Fitting an Antibody Fv to a Cupin Domain

The site on this fungal cupin type-2 domain-containing protein poses a mixed chemical problem: a binder must cover nonpolar and aromatic side chains while satisfying the charges and exposed strand backbone among them. None of the binders here has been made or assayed; their structures and binding effects are all predictions.

Target: MPESTIIEGSSNGGNTTSQPTATFTGNVYVDLIHKDDQAAIANVTFTPCARTHWHTHGQGQFLKVVAGAGWICDKGSQPRRIKTGDVIWAPAGTTHWHGADDGSILTHLVVGLGNTTWHDAVTDEEYGNKQ

Starting Fv: VH: EVKLEESGGGLVQPGGSMKLSCVASGITFSDYHMSWVRQSPEKGLEWVAEIRTKSNDYATHYAASVKGRFTISRDDSKSSVYLQMNNLRPEDTGIYYCTTTKQDYNYFLYWGQGTSLTVSS VL: DIVLTQSPASLAVSLGQRATISCRASESEADLFSNNFNWFQQRPGQPPKLLIYATYKLASGVPARFSGSGSGTDFSLNIHPMEEDDTAMYFCQQQAGPRRTFGGGTKLEIK

This is the structural model for those sequences.
């Protein structure tokens, strides 16, 4: 019988903070909370100007901004500002990037569903379009 | 039955050029990212280049060792992927495999039998 | 690029026993939404064949005596029980962003 799991906020599910470099630009810190075949749950903190590479979530992605401000950009569209309290739902197959503003950190909770396909880094020119 | 058939390998002198081809059958080719992976006794397996599907704008990616010298391309109407190799060096010698990743997956599933490239004087 | 270091380079295992092959990555890929660690088998004169994807998932047609495990920087391929047909080279492989790297390979044979 499957059961619900309670993960204490202060423990980060027993995980230490990581700093991935292969799929992010700038300094980004990940506090993994939970990961299984269906979903990954984490808090992610971006330093100013830091951002994800372009990526696609096979079954969608939920974001909740818990601190600071930043940007999200769907492929083919202009960047849109996101800030503390905002909730973002990216449907299955959405290709986008997200990250911190040049004047703020960004921390968000993420729930990623399904596989992630990573694409190229977001260039400084592409990031600059946020203006 | 899925089949990938490479061709175009052979002997070439340093500084020369060669174009490899790979024809796929038994799959819906337009759903697959296509890659070249090479193998030599000294370096083992080495991913060389990728070209993604039309829905990914045919984006290309290259290993640092070949960037600027090799160009990957595809023709979905012919179920074919190509590797144009310029300014060849002895270290490019090896067996070149054509291989696939189905869109949204992160593993090489189908492989060809390979075509041999020798770069020497 | 992430460098993958396989060990041992060569391994001889008695029929029916357990073979374990290790692969260490030079960096942890803490990608929240992907699991990009794979294992390949290559018999002499043949192309590589996918065995394990996403660290532990068996590719279609691969028998249950193969298993994979690991996280962070440390990954393993386990074969139990060892059979004659398992004599081959084995390669780990990881994808970080669009780039892929392979381990140096492990030659596995019957003792």
């Amino acid at each position: 019988m499957p059961e619900s799991t309670i993960i204490e906020g202060s423990s980060n599910g027993g995980n230490t903070t990581s700093q991935p470099t292969a799929t992010f630009t700038g300094n980004v810190y990940v506090d993994l909370i939970h990961k299984d075949d269906q979903a990954a749950i984490a808090n992610v903190t971006f330093t100013p100007c830091a951002r994800t590479h372009w990526h696609t979530h096979g079954q969608g992605q939920f974001l909740k901004v818990v601190a600071g401000a930043g940007w999200i950009c769907d492929k083919g569209s202009q960047p849109r500002r996101i800030k503390t309290g905002d909730v973002i739902w990216a449907p299955a197959g959405t290709t986008h990037w997200h990250g911190a503003d040049d004047g703020s950190i960004l921390t968000h909770l993420v729930v990623g569903l399904g596989n992630t396909t990573w694409h190229d880094a977001v260039t400084d020119e592409e990031y600059g379009n946020k203006q | 039955e899925v089949k990938l058939e490479e061709s175009g390998g052979g002997l070439v002198q340093p500084g020369g050029s060669m174009k490899l081809s790979c024809v796929a059958s038994g799959i819906t080719f337009s759903d697959y990212h296509m890659s070249w992976v090479r193998q030599s006794p000294e370096k083992g397996l080495e991913w060389v280049a990728e070209i993604r599907t039309k829905s990914n704008d045919y984006a290309t990616h290259y290993a640092a060792s070949v960037k600027g010298r090799f160009t990957i391309s595809r023709d979905d109407s012919k179920s074919s992927v190509y590797l144009q190799m310029n300014n060849l060096r002895p270290e490019d010698t090896g067996i070149y495999y054509c291989t696939t990743t189905k869109q949204d997956y992160n593993y090489f599933l189908y492989w060809g039998q390979g075509t041999s490239l020798t770069v020497s004087s | 690029d992430i460098v993958l270091t396989q060990s041992p380079a060569s391994l001889a295992v008695s029929l029916g026993q357990r073979a374990t092959i290790s692969c260490r990555a030079s960096e942890s890929e803490a990608d929240l939404f992907s699991n990009n660690f794979n294992w390949f088998q290559q018999r002499p004169g043949q192309p590589p064949k996918l065995l394990i994807y996403a660290t532990y998932k068996l590719a279609s047609g691969v028998p249950a005596r193969f298993s994979g495990s690991g996280s962070g920087t440390d990954f393993s391929l386990n074969i139990h029980p060892m059979e004659e047909d398992d004599t081959a080279m084995y390669f780990c492989q990881q994808q970080a962003g669009p780039r892929r790297t392979f381990g140096g390979g492990t030659k596995l044979e019957i003792k």

Numbering is sequential along each chain. Binder residues are marked heavy or light, and all others belong to the target. At the start, light F33 rests against A40, H57, V110 and G112, while light D31, heavy R52 and heavy H61 hydrogen-bond along the stretch from W118 to D120.

The first mutant carries light A30->D, light S34->N and light A96->H. The alanines graze P20 and A22, respectively, and the serine backbone hydrogen-bonds to K35. Next to the starting design, it is predicted to bind worse. It has no reliable modelled pose, so the cause is unclear, and the start remains the current lead.

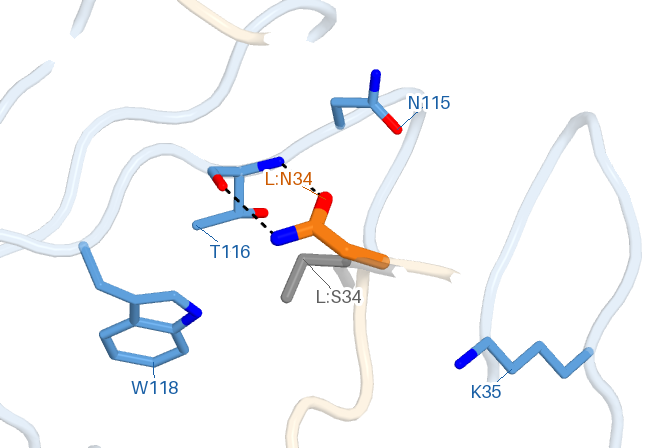
Light S34->N near K35, N115, T116 and W118, with the old side chain gray, the new one orange and target residues blue. In every panel, a dashed line is a polar contact in that particular model; some don't hold up in repeat predictions, and the text doesn't count them.

Next come heavy Q103->E, light L32->V and light G97->W. The glutamine has no steady partner, the leucine touches V30, and the glycine skims A22, T23 and W118. If tested, this mutant should come out ahead, and it becomes the current lead. In a shifted pose, heavy E103 hydrogen-bonds to T56, T95 and H119, light V32 meets target L32 and K35, and light W97 covers W118, H119 and D120. These gains probably outweigh losses such as the salt bridge from heavy D57 to K75, though the credit cannot be divided.

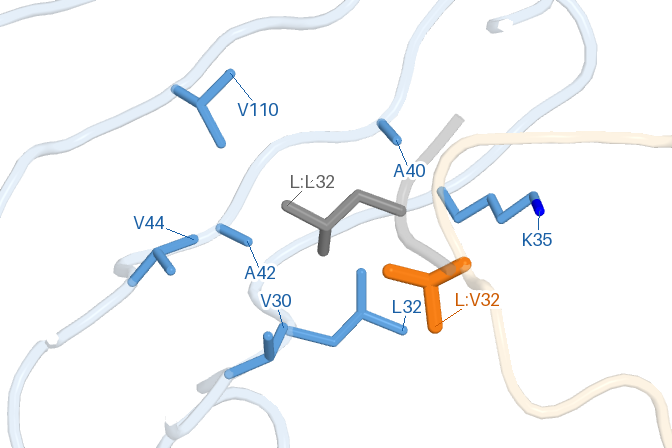
Light L32->V near target V30, L32 and K35.

Heavy E103->D and light W97->G alter two of those new contacts, together with light N35->D, where the backbone bonds to N115. In predicted binding, this is a large step backward. All three positions now only brush the target, suggesting that the shorter acid and the missing ring give up useful reach.

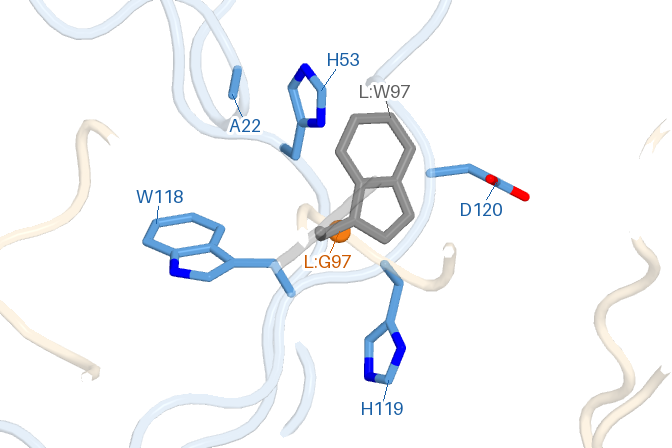
Light W97->G near W118, H119 and D120.

Another mutant combines light V32->I, light Y56->S and light W97->G, whose original residues lie against target L32, D37 and the W118 stretch, respectively. The computed verdict is weakened binding. Isoleucine adds contact with V30, but the other two positions largely let go, the pose moves, and heavy E103 loses its hydrogen bonds. The extra packing apparently cannot compensate.

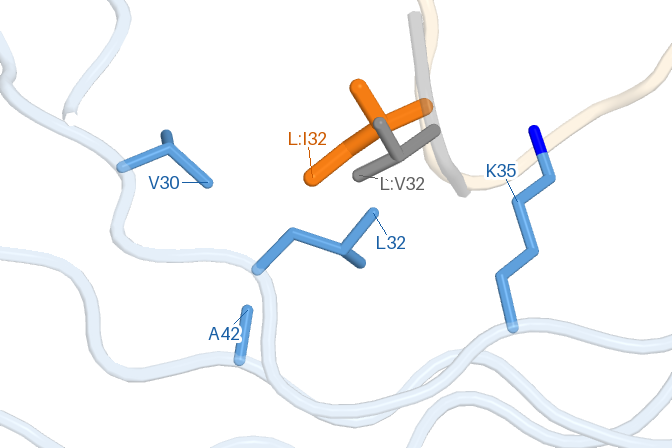
Light V32->I near target V30, L32, K35 and A42.

Heavy D104->H changes a residue that grazes T56 and T117. It comes with light V32->W, beside target L32, and light F33->Q, where the ring sits against V30, A40, A42 and V110. Compared with the current lead, this mutant is predicted to bind far worse. No dependable pose emerges, but crowding a nonpolar patch while making its partner polar is a plausible cause.

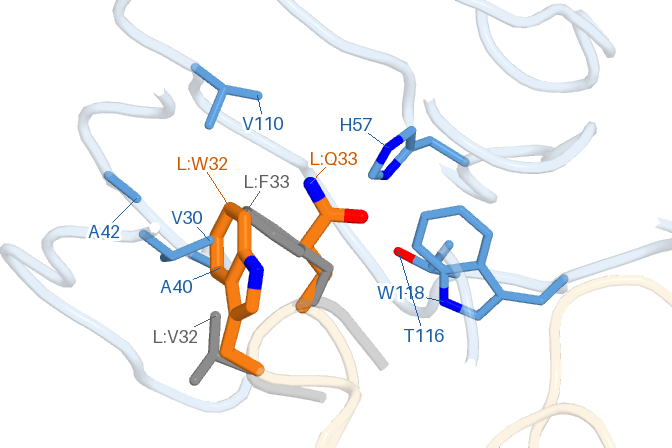
Light F33->Q and light V32->W near V30, A40, A42 and V110.

Heavy R52->T, light D31->I and light W97->F replace the hydrogen-bond partners of H119 and W118 and the ring covering both. In a test, this mutant should fall far behind the current lead. Its placement is uncertain, perhaps because several contacts with one strand are disturbed at once.

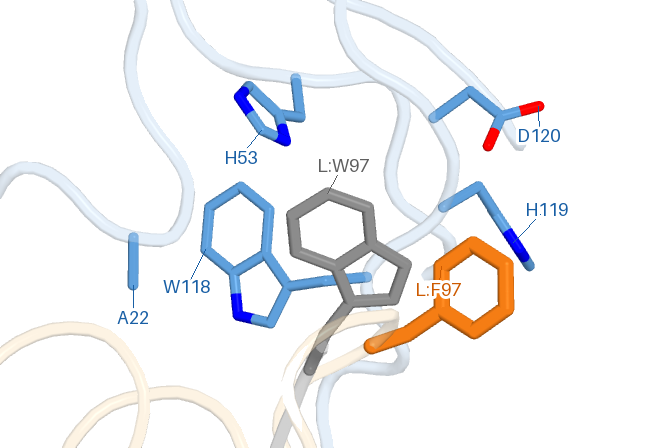
Light W97->F near W118, H119 and D120.

Now consider heavy S55->G, light D31->N and light S34->G. The heavy serine brushes K75, the aspartate bonds to W118, and the light serine contacts K35 and T116. The combination is a major predicted setback and yields no trustworthy pose. Two glycines may loosen the loops, and the lost charge may also matter.

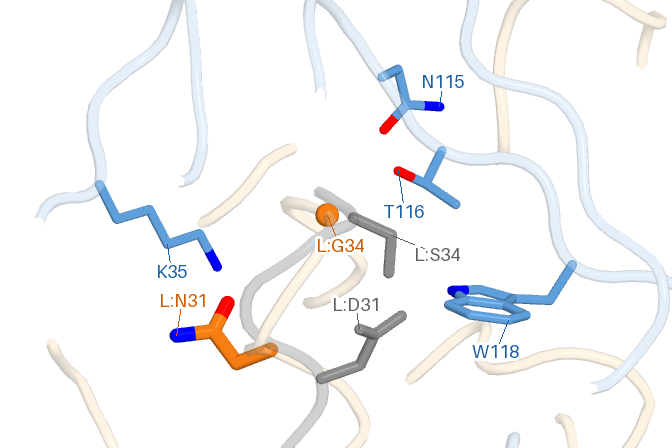
Light S34->G and light D31->N near K35, T116 and W118.

Heavy R52->Y, heavy S55->W and light W97->V affect the hydrogen bond to H119, the slight touch on K75 and the cover over the W118 stretch. The prediction is greatly weakened binding. Without a settled pose, a poor fit for the new rings and the loss of the old one are only possible explanations.

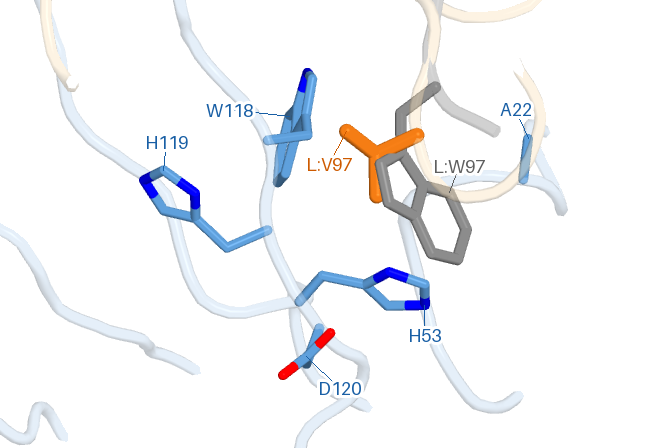
Light W97->V near W118, H119 and D120.

Heavy R52->K and heavy E103->S change two partners of H119, while light F33->Y adds a hydroxyl to the ring beside V110. Next to the current lead, this mutant is expected to bind far worse. No clear pose is found. Lost hydrogen bonds or a buried hydroxyl could each be responsible.

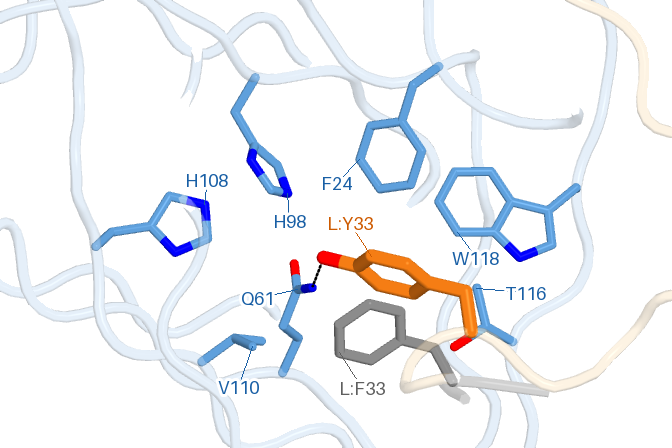
Light F33->Y near F24, V110, T116 and W118.

The next mutant carries heavy N56->Y, heavy D104->E and light Q95->E. The asparagine hydrogen-bonds to K75, the aspartate grazes T56 and T117, and the glutamine has no lasting contact. If assayed, it should outperform the current lead, and all three mutations are kept. Heavy Y56 lies against W54, K75, H119 and D120, whereas the new glutamates make little or no contact. Heavy N106 gains a bond to the W118 backbone, though heavy E103 loses those to T56 and T95. Broader aromatic packing is a likely contributor, but it is not tested alone.

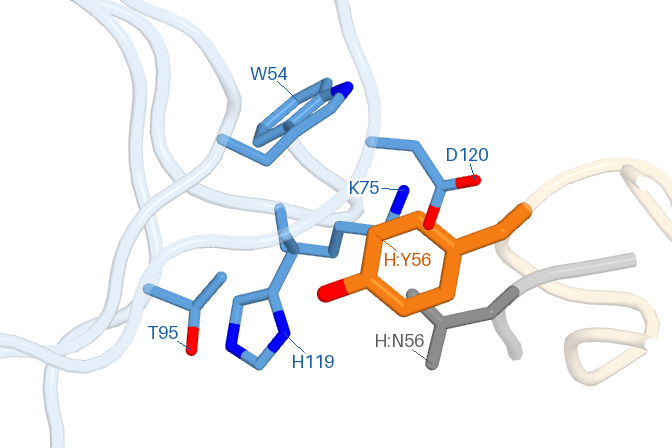
Heavy N56->Y near W54, K75, H119 and D120.

Heavy K102->T is a single mutation at a residue with no steady target contact. In predicted binding it is an improvement, and it joins the current lead. Threonine only grazes H119, but neighbouring heavy E103 regains hydrogen bonds to T56, T95 and H119. The benefit therefore seems indirect: replacing the long, positive lysine may let the loop settle more favorably.

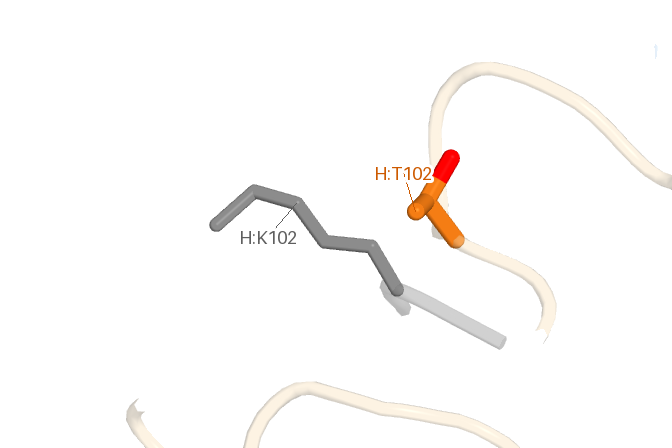
Heavy K102->T, with no target residue close enough to be drawn.

Heavy Y56->R, heavy N106->E and light D31->L replace the ring against W54 and two hydrogen-bond partners of W118. Computed binding is sharply weakened. The arginine forms salt bridges with D120 and E126, and the glutamate bonds to H119 but sits near the like charge of D120. The leucine loses W118, the pose shifts, and other heavy-chain hydrogen bonds break. The new pairings seem too small a return.

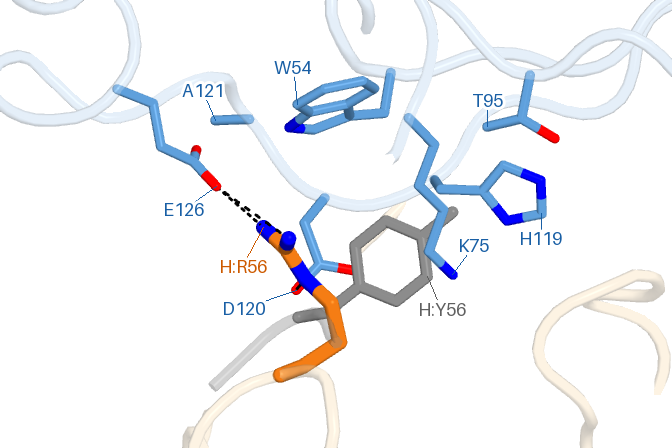
Heavy Y56->R near W54, K75, D120 and E126.

Light E29->D, at a position with no steady partner, accompanies light Y56->S and light W97->G, which remove rings from D37 and from T23 and the W118 stretch. Against the current lead, this mutant is modelled to bind far worse. The aspartate gains contacts along P20, T21 and A22, but serine leaves D37 and glycine only skims the surface. Again, the lost aromatic packing probably dominates.

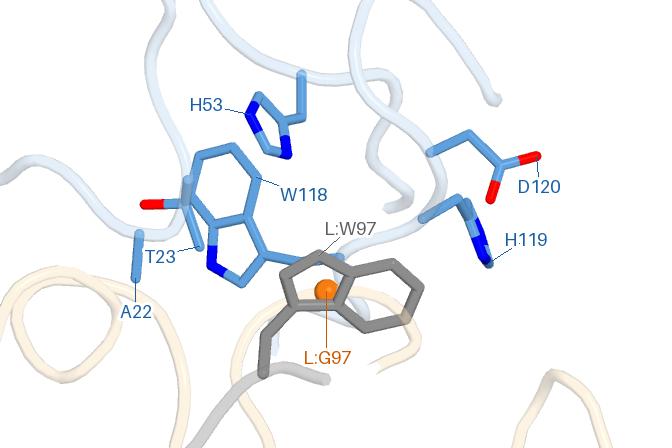
Light W97->G near T23, W118, H119 and D120.

Heavy A59->R changes a residue grazing D120, alongside heavy E103->D, at the partner of T56, T95 and H119, and light W97->T, over the W118 stretch. If tested, this mutant should trail the current lead by a wide margin. Arginine again bridges to D120 and E126, but aspartate keeps only packing against H119, and threonine makes little contact. Salt bridges here appear unable to replace what is lost.

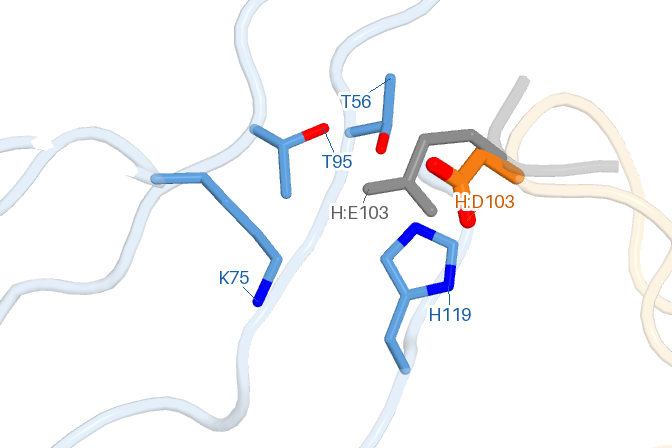
Heavy E103->D near T56, T95 and H119.

Heavy E104->V alters a residue whose backbone hydrogen-bonds to T117. For predicted binding, it is a step backward. Valine keeps that bond, so the contacts do not explain the result.

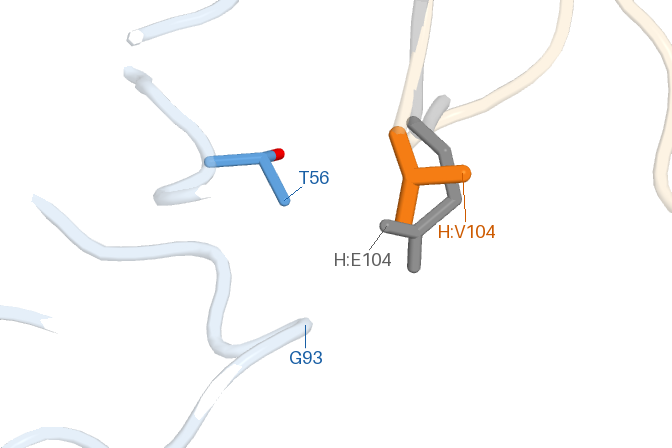
Heavy E104->V near T56 and G93.

Light D31->Y replaces the aspartate that both touches and hydrogen-bonds to W118. The computed verdict is greatly weakened binding. Tyrosine merely brushes K35, light V32 leaves target L32, and light F33 loses its backbone pairing with T116. The small acid probably positions the whole loop, consistent with the poor predictions for mutants carrying isoleucine, asparagine or leucine here.

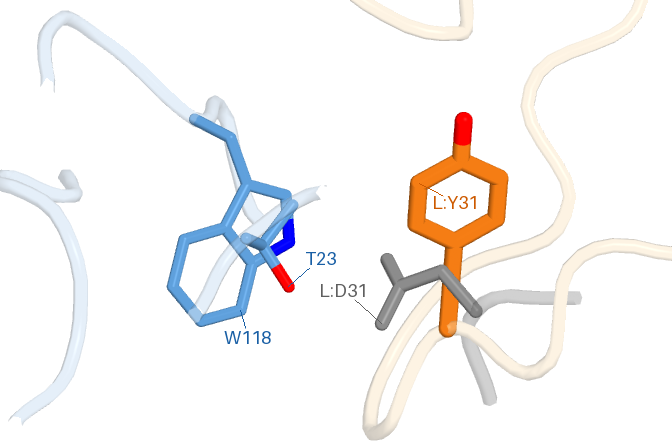
Light D31->Y near T23 and W118.

The best design overall carries heavy N56->Y, K102->T, Q103->E and D104->E, with light L32->V, Q95->E and G97->W. It is predicted to bind far better than the start, with a confidently modelled interface.

Final Fv: VH: EVKLEESGGGLVQPGGSMKLSCVASGITFSDYHMSWVRQSPEKGLEWVAEIRTKSYDYATHYAASVKGRFTISRDDSKSSVYLQMNNLRPEDTGIYYCTTTTEEYNYFLYWGQGTSLTVSS VL: DIVLTQSPASLAVSLGQRATISCRASESEADVFSNNFNWFQQRPGQPPKLLIYATYKLASGVPARFSGSGSGTDFSLNIHPMEEDDTAMYFCQQEAWPRRTFGGGTKLEIK

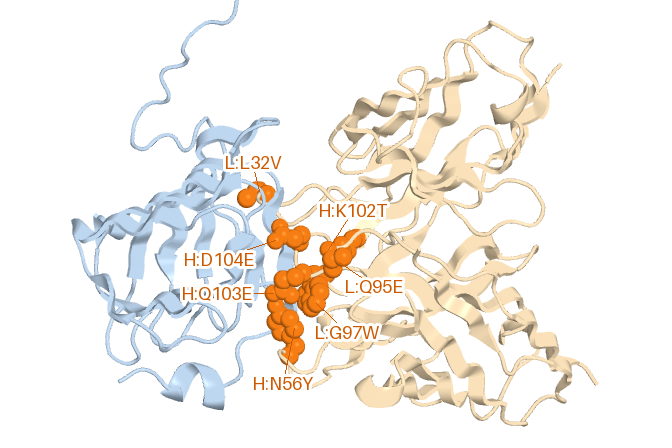
The final complex, with the target pale blue, the binder pale orange and side chains that differ from the start as orange spheres.

The predictions favor a binder that surrounds the strand from T116 to D120. Aspartate at light 31 has the most direct support. Tryptophan at light 97, tyrosine at heavy 56 and glutamate at heavy 103 supply broad packing and hydrogen bonds, although their evidence comes from combined mutations. Heavy R52, heavy H61 and heavy N106 add polar contacts, while light V32 and light F33 cover the adjacent nonpolar patch. Single mutations favor threonine over lysine at heavy 102 and glutamate over valine at heavy 104. The predictions argue against shrinking light W97, shortening heavy E103, placing bulky or nonpolar residues at light 31, or trading aromatic packing for salt bridges.